Reading the interface of a minibinder for ribosome-binding factor A

Our starting design is an 89-residue minibinder that lays three helices and a loop against ribosome-binding factor A from Chlorobaculum parvum. Every structure and binding verdict here comes from computation, not experiment.

Target: MSIRTEKVASLLQRELSAIFEKELPRSGPLATVTEVKVTADLGIARVYVSIIGSEAQRAELMEFLHTETKALRKILSSKIRNQFRRIPELEFYEDRLFEQANRIEELLKSVRRGPAEEQL

Starting design: SEEEERWRRMNELYYRYRDIVKEGRDLDEALRKVREAYREMREVSPDYAPIVLMALFHAYMFEAERRGGPFDSRALKRRALEEAARILQ

Modelled complex:
């Protein structure tokens, strides 16, 4: 990722993280923006979200994000429009980071013997 | 149910420690707070590893935000996974 797209990705990650913190209820599952990848033309921002909760809670939150993509982009736009002529379209994906954490002891056994390390 | 109550308690505990980590003045302080939180979370639920990993990711991200400029989210995730492996051993 170029320096320009890296700067945009970092800004979007910071602003989306703040939006998540403010807009998502604290009583719901914990959701974190873990990565933002931006296309070279700045047209699409792929937002990776890690969610702590049951399978049902994770599926429900991902469905919410997909359903509310336009609303979330509108909020994002209001926060950064003076920095961009046009903000990227948002696509939300689940980051399986928490599944790796659930298996850290198993990953430690595997990484020290090779296979998990090779997949990273 | 008991499972739902467990996740609710873990989420509440994590938000409390994330807020404290966010207010930390440097990375060393943030990491100490995460290790302290790990000891508490371990007592609450056997499914504490995701909480530890997420807290570590936030500690590294808050450090990057305090320094300003761009940061590489993939590098931050890698650092968090590596530190989590050390803490959870």
């Amino acid at each position: 990722m170029s320096i320009r797209t890296e700067k945009v990705a970092s800004l979007l990650q910071r602003e989306l993280s703040a939006i998540f913190e403010k807009e998502l209820p604290r009583s719901g599952p914990l959701a974190t923006v873990t990565e933002v990848k931006v296309t070279a033309d700045l047209g699409i921002a792929r937002v990776y979200v890690s969610i702590i909760g049951s399978e049902a809670q994770r599926a429900e939150l991902m469905e919410f994000l997909h359903t509310e993509t336009k609303a979330l982009r509108k909020i994002l736009s209001s926060k950064i429009r003076n920095q961009f002529r046009r903000i990227p379209e948002l696509e939300f994906y689940e980051d399986r980071l928490f599944e790796q954490a659930n298996r850290i002891e198993e990953l430690l056994k595997s990484v020290r013997r090779g296979p998990a390390e090779e997949q990273l | 149910s008991e499972e739902e109550e467990r996740w609710r308690r873990m989420n509440e505990l994590y938000y409390r420690y994330r807020d404290i980590v966010k207010e930390g003045r440097d990375l060393d302080e943030a990491l100490r707070k995460v290790r302290e939180a790990y000891r508490e979370m371990r007592e609450v639920s056997p499914d504490y590893a995701p909480i530890v990993l997420m807290a570590l990711f936030h500690a590294y991200m808050f450090e990057a935000e305090r320094r300003g400029g761009p940061f590489d989210s993939r590098a931050l995730k890698r650092r968090a996974l590596e530190e989590a492996a050390r803490i959870l051993q």

Binder helix 1 covers target L30 and I52, helix 3 crosses the strand bearing target T32 and T34, the following loop meets the target's first helix, and helix 4 pairs with target E35 and D95. This design is our reference until a variant improves on it.

Binder R18 forms a salt bridge with target E21 but lies near the like-charged target R26. Is the R18Y variant predicted to bind more strongly or weakly than the reference? Neither, so we keep arginine. Tyrosine rests against target E21, and relief from repulsion may offset the lost attraction.

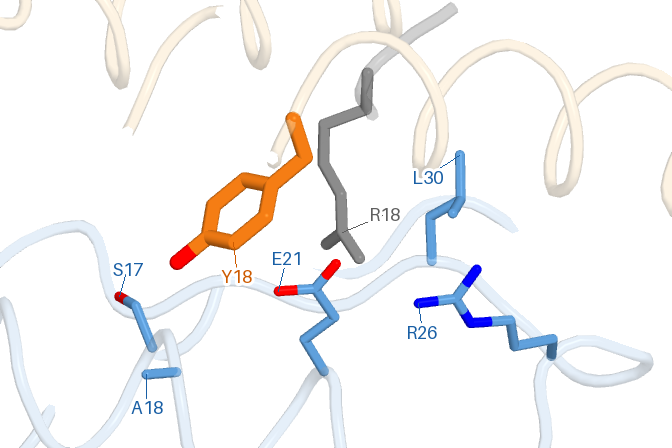
R18Y near target E21 and R26, with the old side chain gray, the new one orange and target residues blue. Each close-up shows one of several predicted models, with close polar atoms joined by dashes; the text counts only contacts that most of the models share.

Binder F57 covers target T32 and T34, while A85 grazes target I104 and L108. Is the predicted effect of F57T/A85Y enhancing, neutral or detrimental? Detrimental. Tyrosine packs against both of alanine's neighbours, but threonine finds no steady partner and the pose shifts. Uncovering the strand may be costly, though either substitution could be responsible.

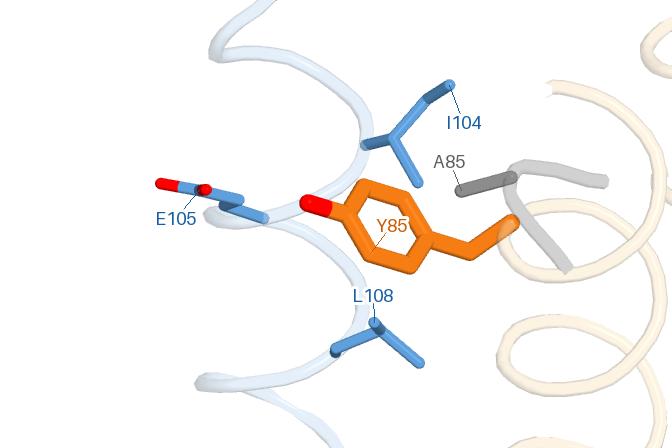
A85Y beside target I104 and L108, with the old binder overlaid on the new pose.

Binder Y15 lies against target R26 and L30, and loop residue P70 against target E6 and K7. Good or bad for predicted binding: Y15Q/P70V? Neither, and both are set aside. Glutamine hydrogen-bonds to the backbone of target R26 and valine keeps proline's partners, suggesting that neither ring is essential.

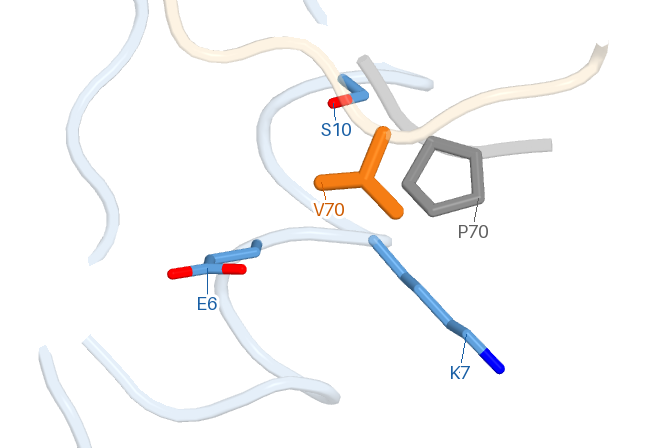
P70V beside target E6, K7 and S10.

Could Y15I, replacing that same tyrosine against target R26 and L30, cost the binder some grip? No, the modelled grip tightens, and this becomes the reference. Isoleucine only brushes target L30, but binder N11 and Y14 now reach target I52, so the benefit may come from helix 1 settling differently.

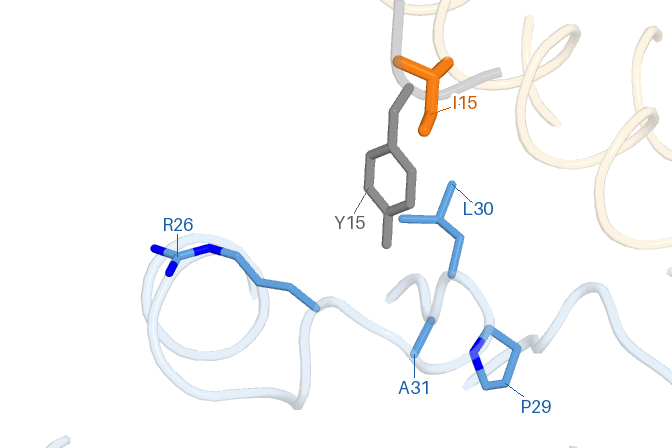
Y15I near target R26, P29 and L30.

Binder N11 touches target L30 and hydrogen-bonds to the backbone of target I52; A84 in helix 4 has no steady partner. Briefly, what does N11V/A84L do to predicted binding? Little, so the reference stands. Valine keeps target L30 but loses the hydrogen bond, while leucine reaches target A101, perhaps an even trade.

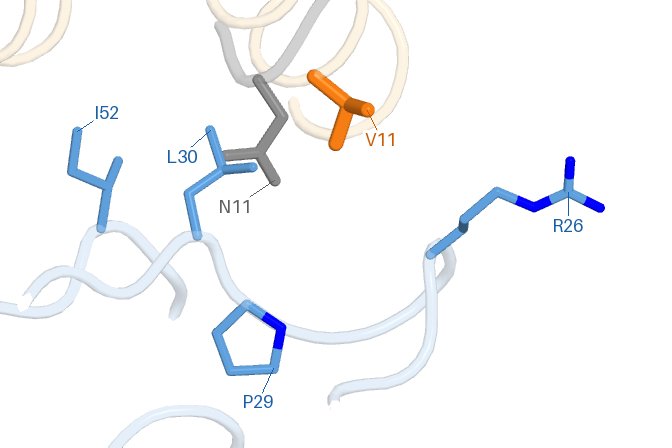
N11V near target P29, L30 and I52.

Binder F71 nestles against target S10, Q13 and R14, its backbone bonding to that serine, while R74 skims target E35. Should we expect F71N/R74K to bind more strongly or weakly? Far more weakly, with no reliable placement on the target. Losing the loop's aromatic anchor seems likelier to matter than the conservative lysine substitution, but the two are not separated.

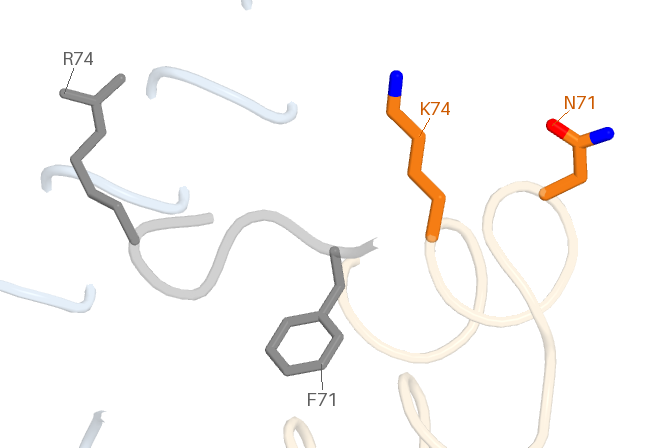
F71N/R74K, with the old binder overlaid on the new pose and no target residue near enough to draw.

Binder Y14 contacts target L30 and I52 and hydrogen-bonds to target T32; M54 sits against target T32, S50 and L97. How would you classify the effect of Y14L/M54Q on predicted affinity? Severely detrimental. No trustworthy pose emerges. A polar glutamine may be ill suited to methionine's central packing site, although leucine could contribute.

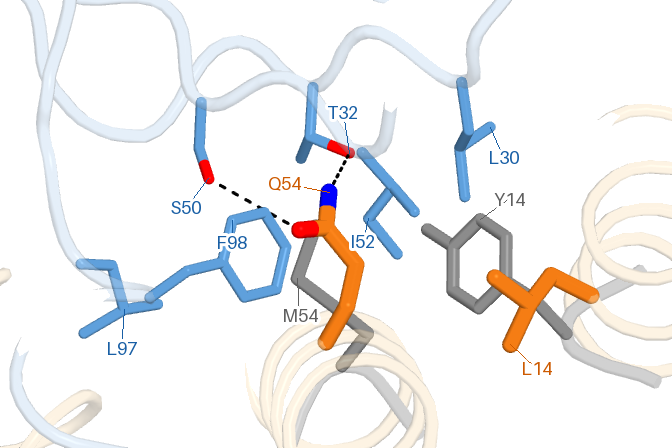
Y14L/M54Q among target L30, T32, S50, I52 and L97.

In helix 4, binder L81 fits against target L97, Q100 and I104. Is L81F good or bad for modelled binding? Bad. Phenylalanine retains only target I104, which suggests that a larger, flat ring fits this spot less well than branched leucine.

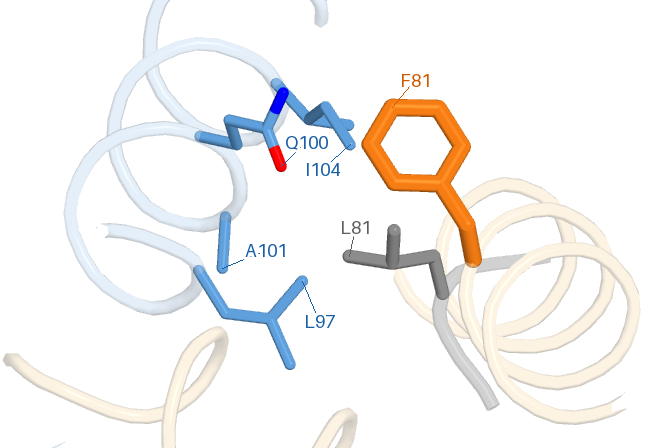
L81F facing target L97, Q100 and I104.

Binder W7 spreads over target I52, G53, S54 and F98, and F57 still covers target T32 and T34. Could W7S/F57T cost some grip? Yes, the predicted grip loosens. Serine hydrogen-bonds to target Q57 and threonine makes only glancing contacts, probably too little to replace two aromatic surfaces.

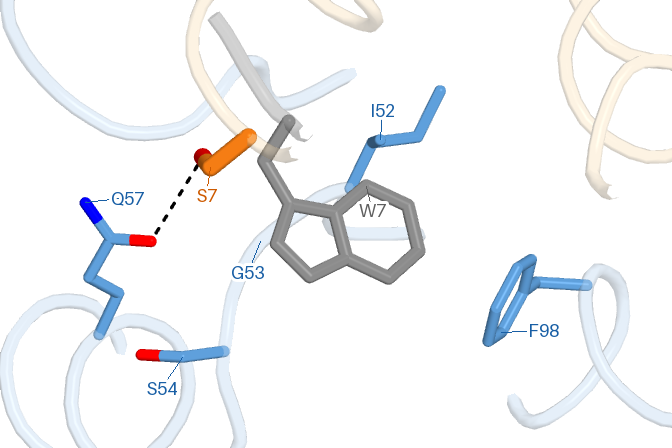
W7S near target I52, S54, Q57 and F98.

Take that tryptophan again, along with binder G69, a loop residue just touching target R14. In brief, what does W7N/G69D do to predicted binding? It impairs it. Asparagine hydrogen-bonds to target Q57 and the backbone of target S27, while aspartate finds no lasting partner. Again, polar bonds seem a poor exchange for broad packing, though aspartate may share the blame.

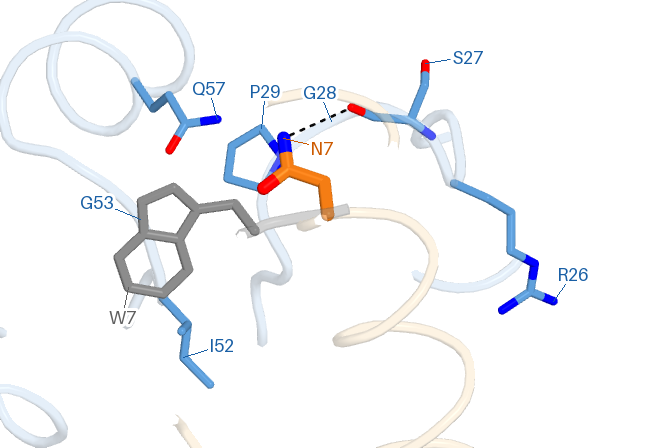
W7N near target S27, G28, I52 and Q57.

Binder L53 leans on target L97 and A101. Is L53P a stronger or weaker binder in the prediction? Weaker. Proline touches target F98 instead, and because it lacks a backbone amide hydrogen, it may also disturb helix 3.

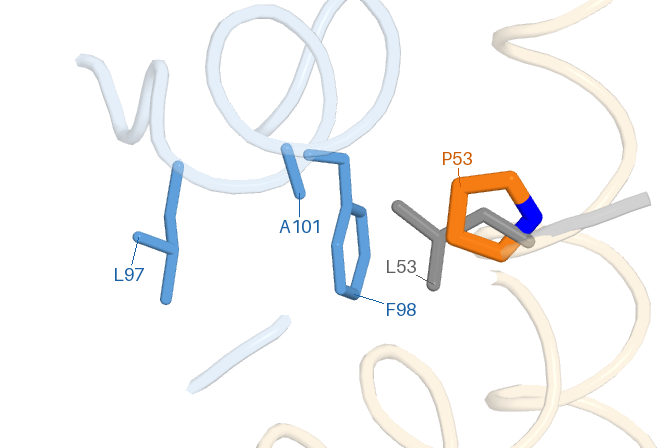
L53P beside target L97, F98 and A101.

Return to binder Y14, against target L30, T32 and I52, and A85, just reaching target I104 and L108. Is Y14S/A85V enhancing, neutral or detrimental for computed affinity? Enhancing, and both substitutions enter the reference. Serine keeps target L30, and valine packs against target I104. A modest hydrophobic addition may suit that helix, but we cannot divide the credit. Tyrosine now looks dispensable, which casts more suspicion on the earlier M54Q.

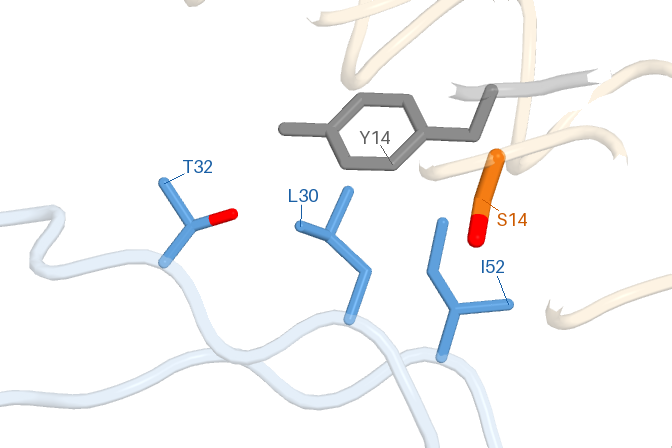
Y14S near target L30, T32 and I52.

In helix 3, binder H58 rests on target T32, while E63 has no regular contact. Good or bad for predicted binding: H58N/E63D? Bad. Asparagine only grazes target L30 and T32, and aspartate stays unengaged, so lost ring packing is the likelier cause.

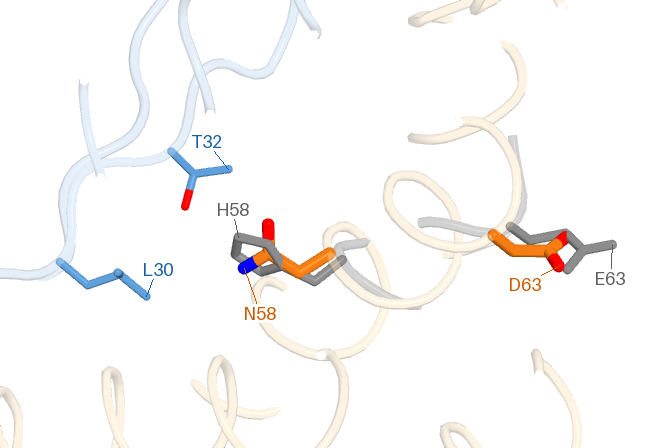
H58N/E63D with target L30 and T32.

Binder S73 hydrogen-bonds to target Q13 and touches target E35; K77 forms salt bridges with target E35 and D95. Might S73R/K77N loosen the modelled grip? Yes, drastically, leaving no dependable pose. Asparagine cannot supply lysine's charge, and arginine may crowd the space serine occupies; either could be decisive.

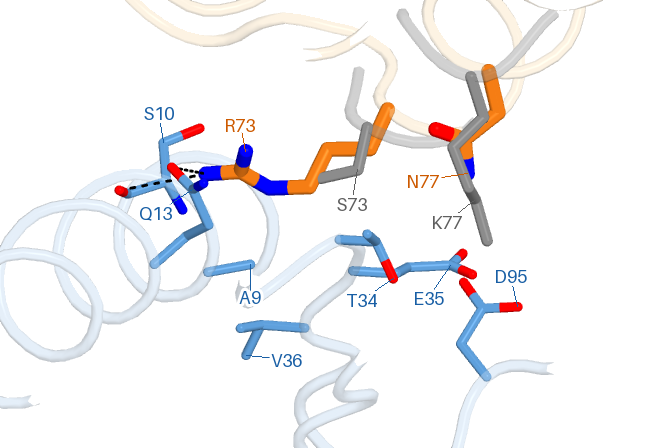
S73R/K77N near target Q13, T34, E35 and D95.

Binder M61 in helix 3 lightly touches target Q13, S17 and V33. In short, how does M61L affect predicted binding? It has no appreciable effect, so methionine stays. Leucine likewise skims target Q13 and S17, consistent with a peripheral position.

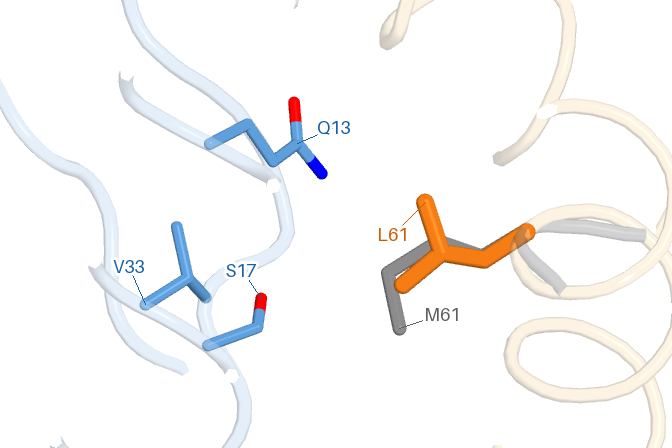
M61L near target Q13, S17 and V33.

Binder P50, early in helix 3, contacts target A101, and the backbone of G69 bonds to target R14. Is P50I/G69Y predicted to be stronger or weaker than the reference? Slightly stronger, so both substitutions are kept. Isoleucine meets target I52 and F98, while tyrosine preserves the backbone bond. Added hydrophobic packing is a plausible reason, though neither substitution is tested alone.

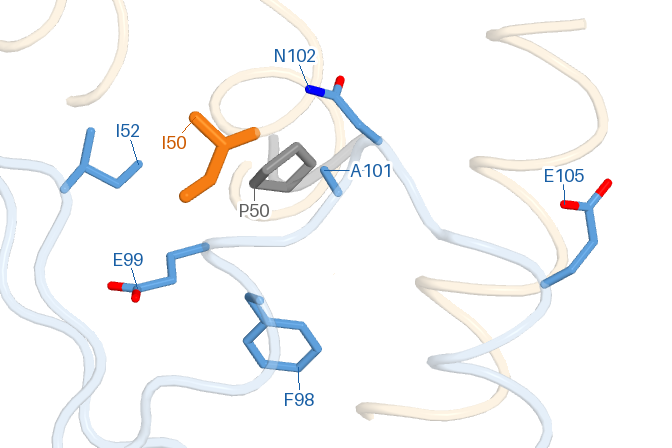
P50I among target I52, F98 and A101.

The best design overall carries Y14S/Y15I/P50I/G69Y/A85V. It is predicted to bind far better than the start, with a confidently modelled interface.

Final design: SEEEERWRRMNELSIRYRDIVKEGRDLDEALRKVREAYREMREVSPDYAIIVLMALFHAYMFEAERRGYPFDSRALKRRALEEAVRILQ

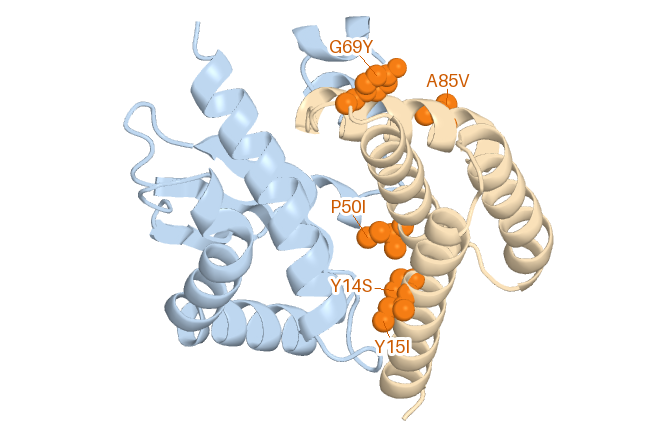
The final complex, with the target pale blue, the binder pale orange and side chains that differ from the start as orange spheres.

So what does this target want? The predictions favor broad packing over target T32, T34, I52 and F98, supplied by rings at binder W7, F57 and H58 and nonpolar side chains at I50, L53 and M54. They also favor keeping aromatic F71 against the target's first helix, small polar S73 beside target Q13, and positive K77 at target E35 and D95, although much of this evidence comes from paired substitutions. Around that core, they favor isoleucine at binder position 15, leucine at 81, and serine at 14 together with valine at 85. They argue against exchanging the core's large side chains for polar ones, removing the lysine's charge, putting proline at 53, or assuming that a bigger ring, as at 81, will pack better.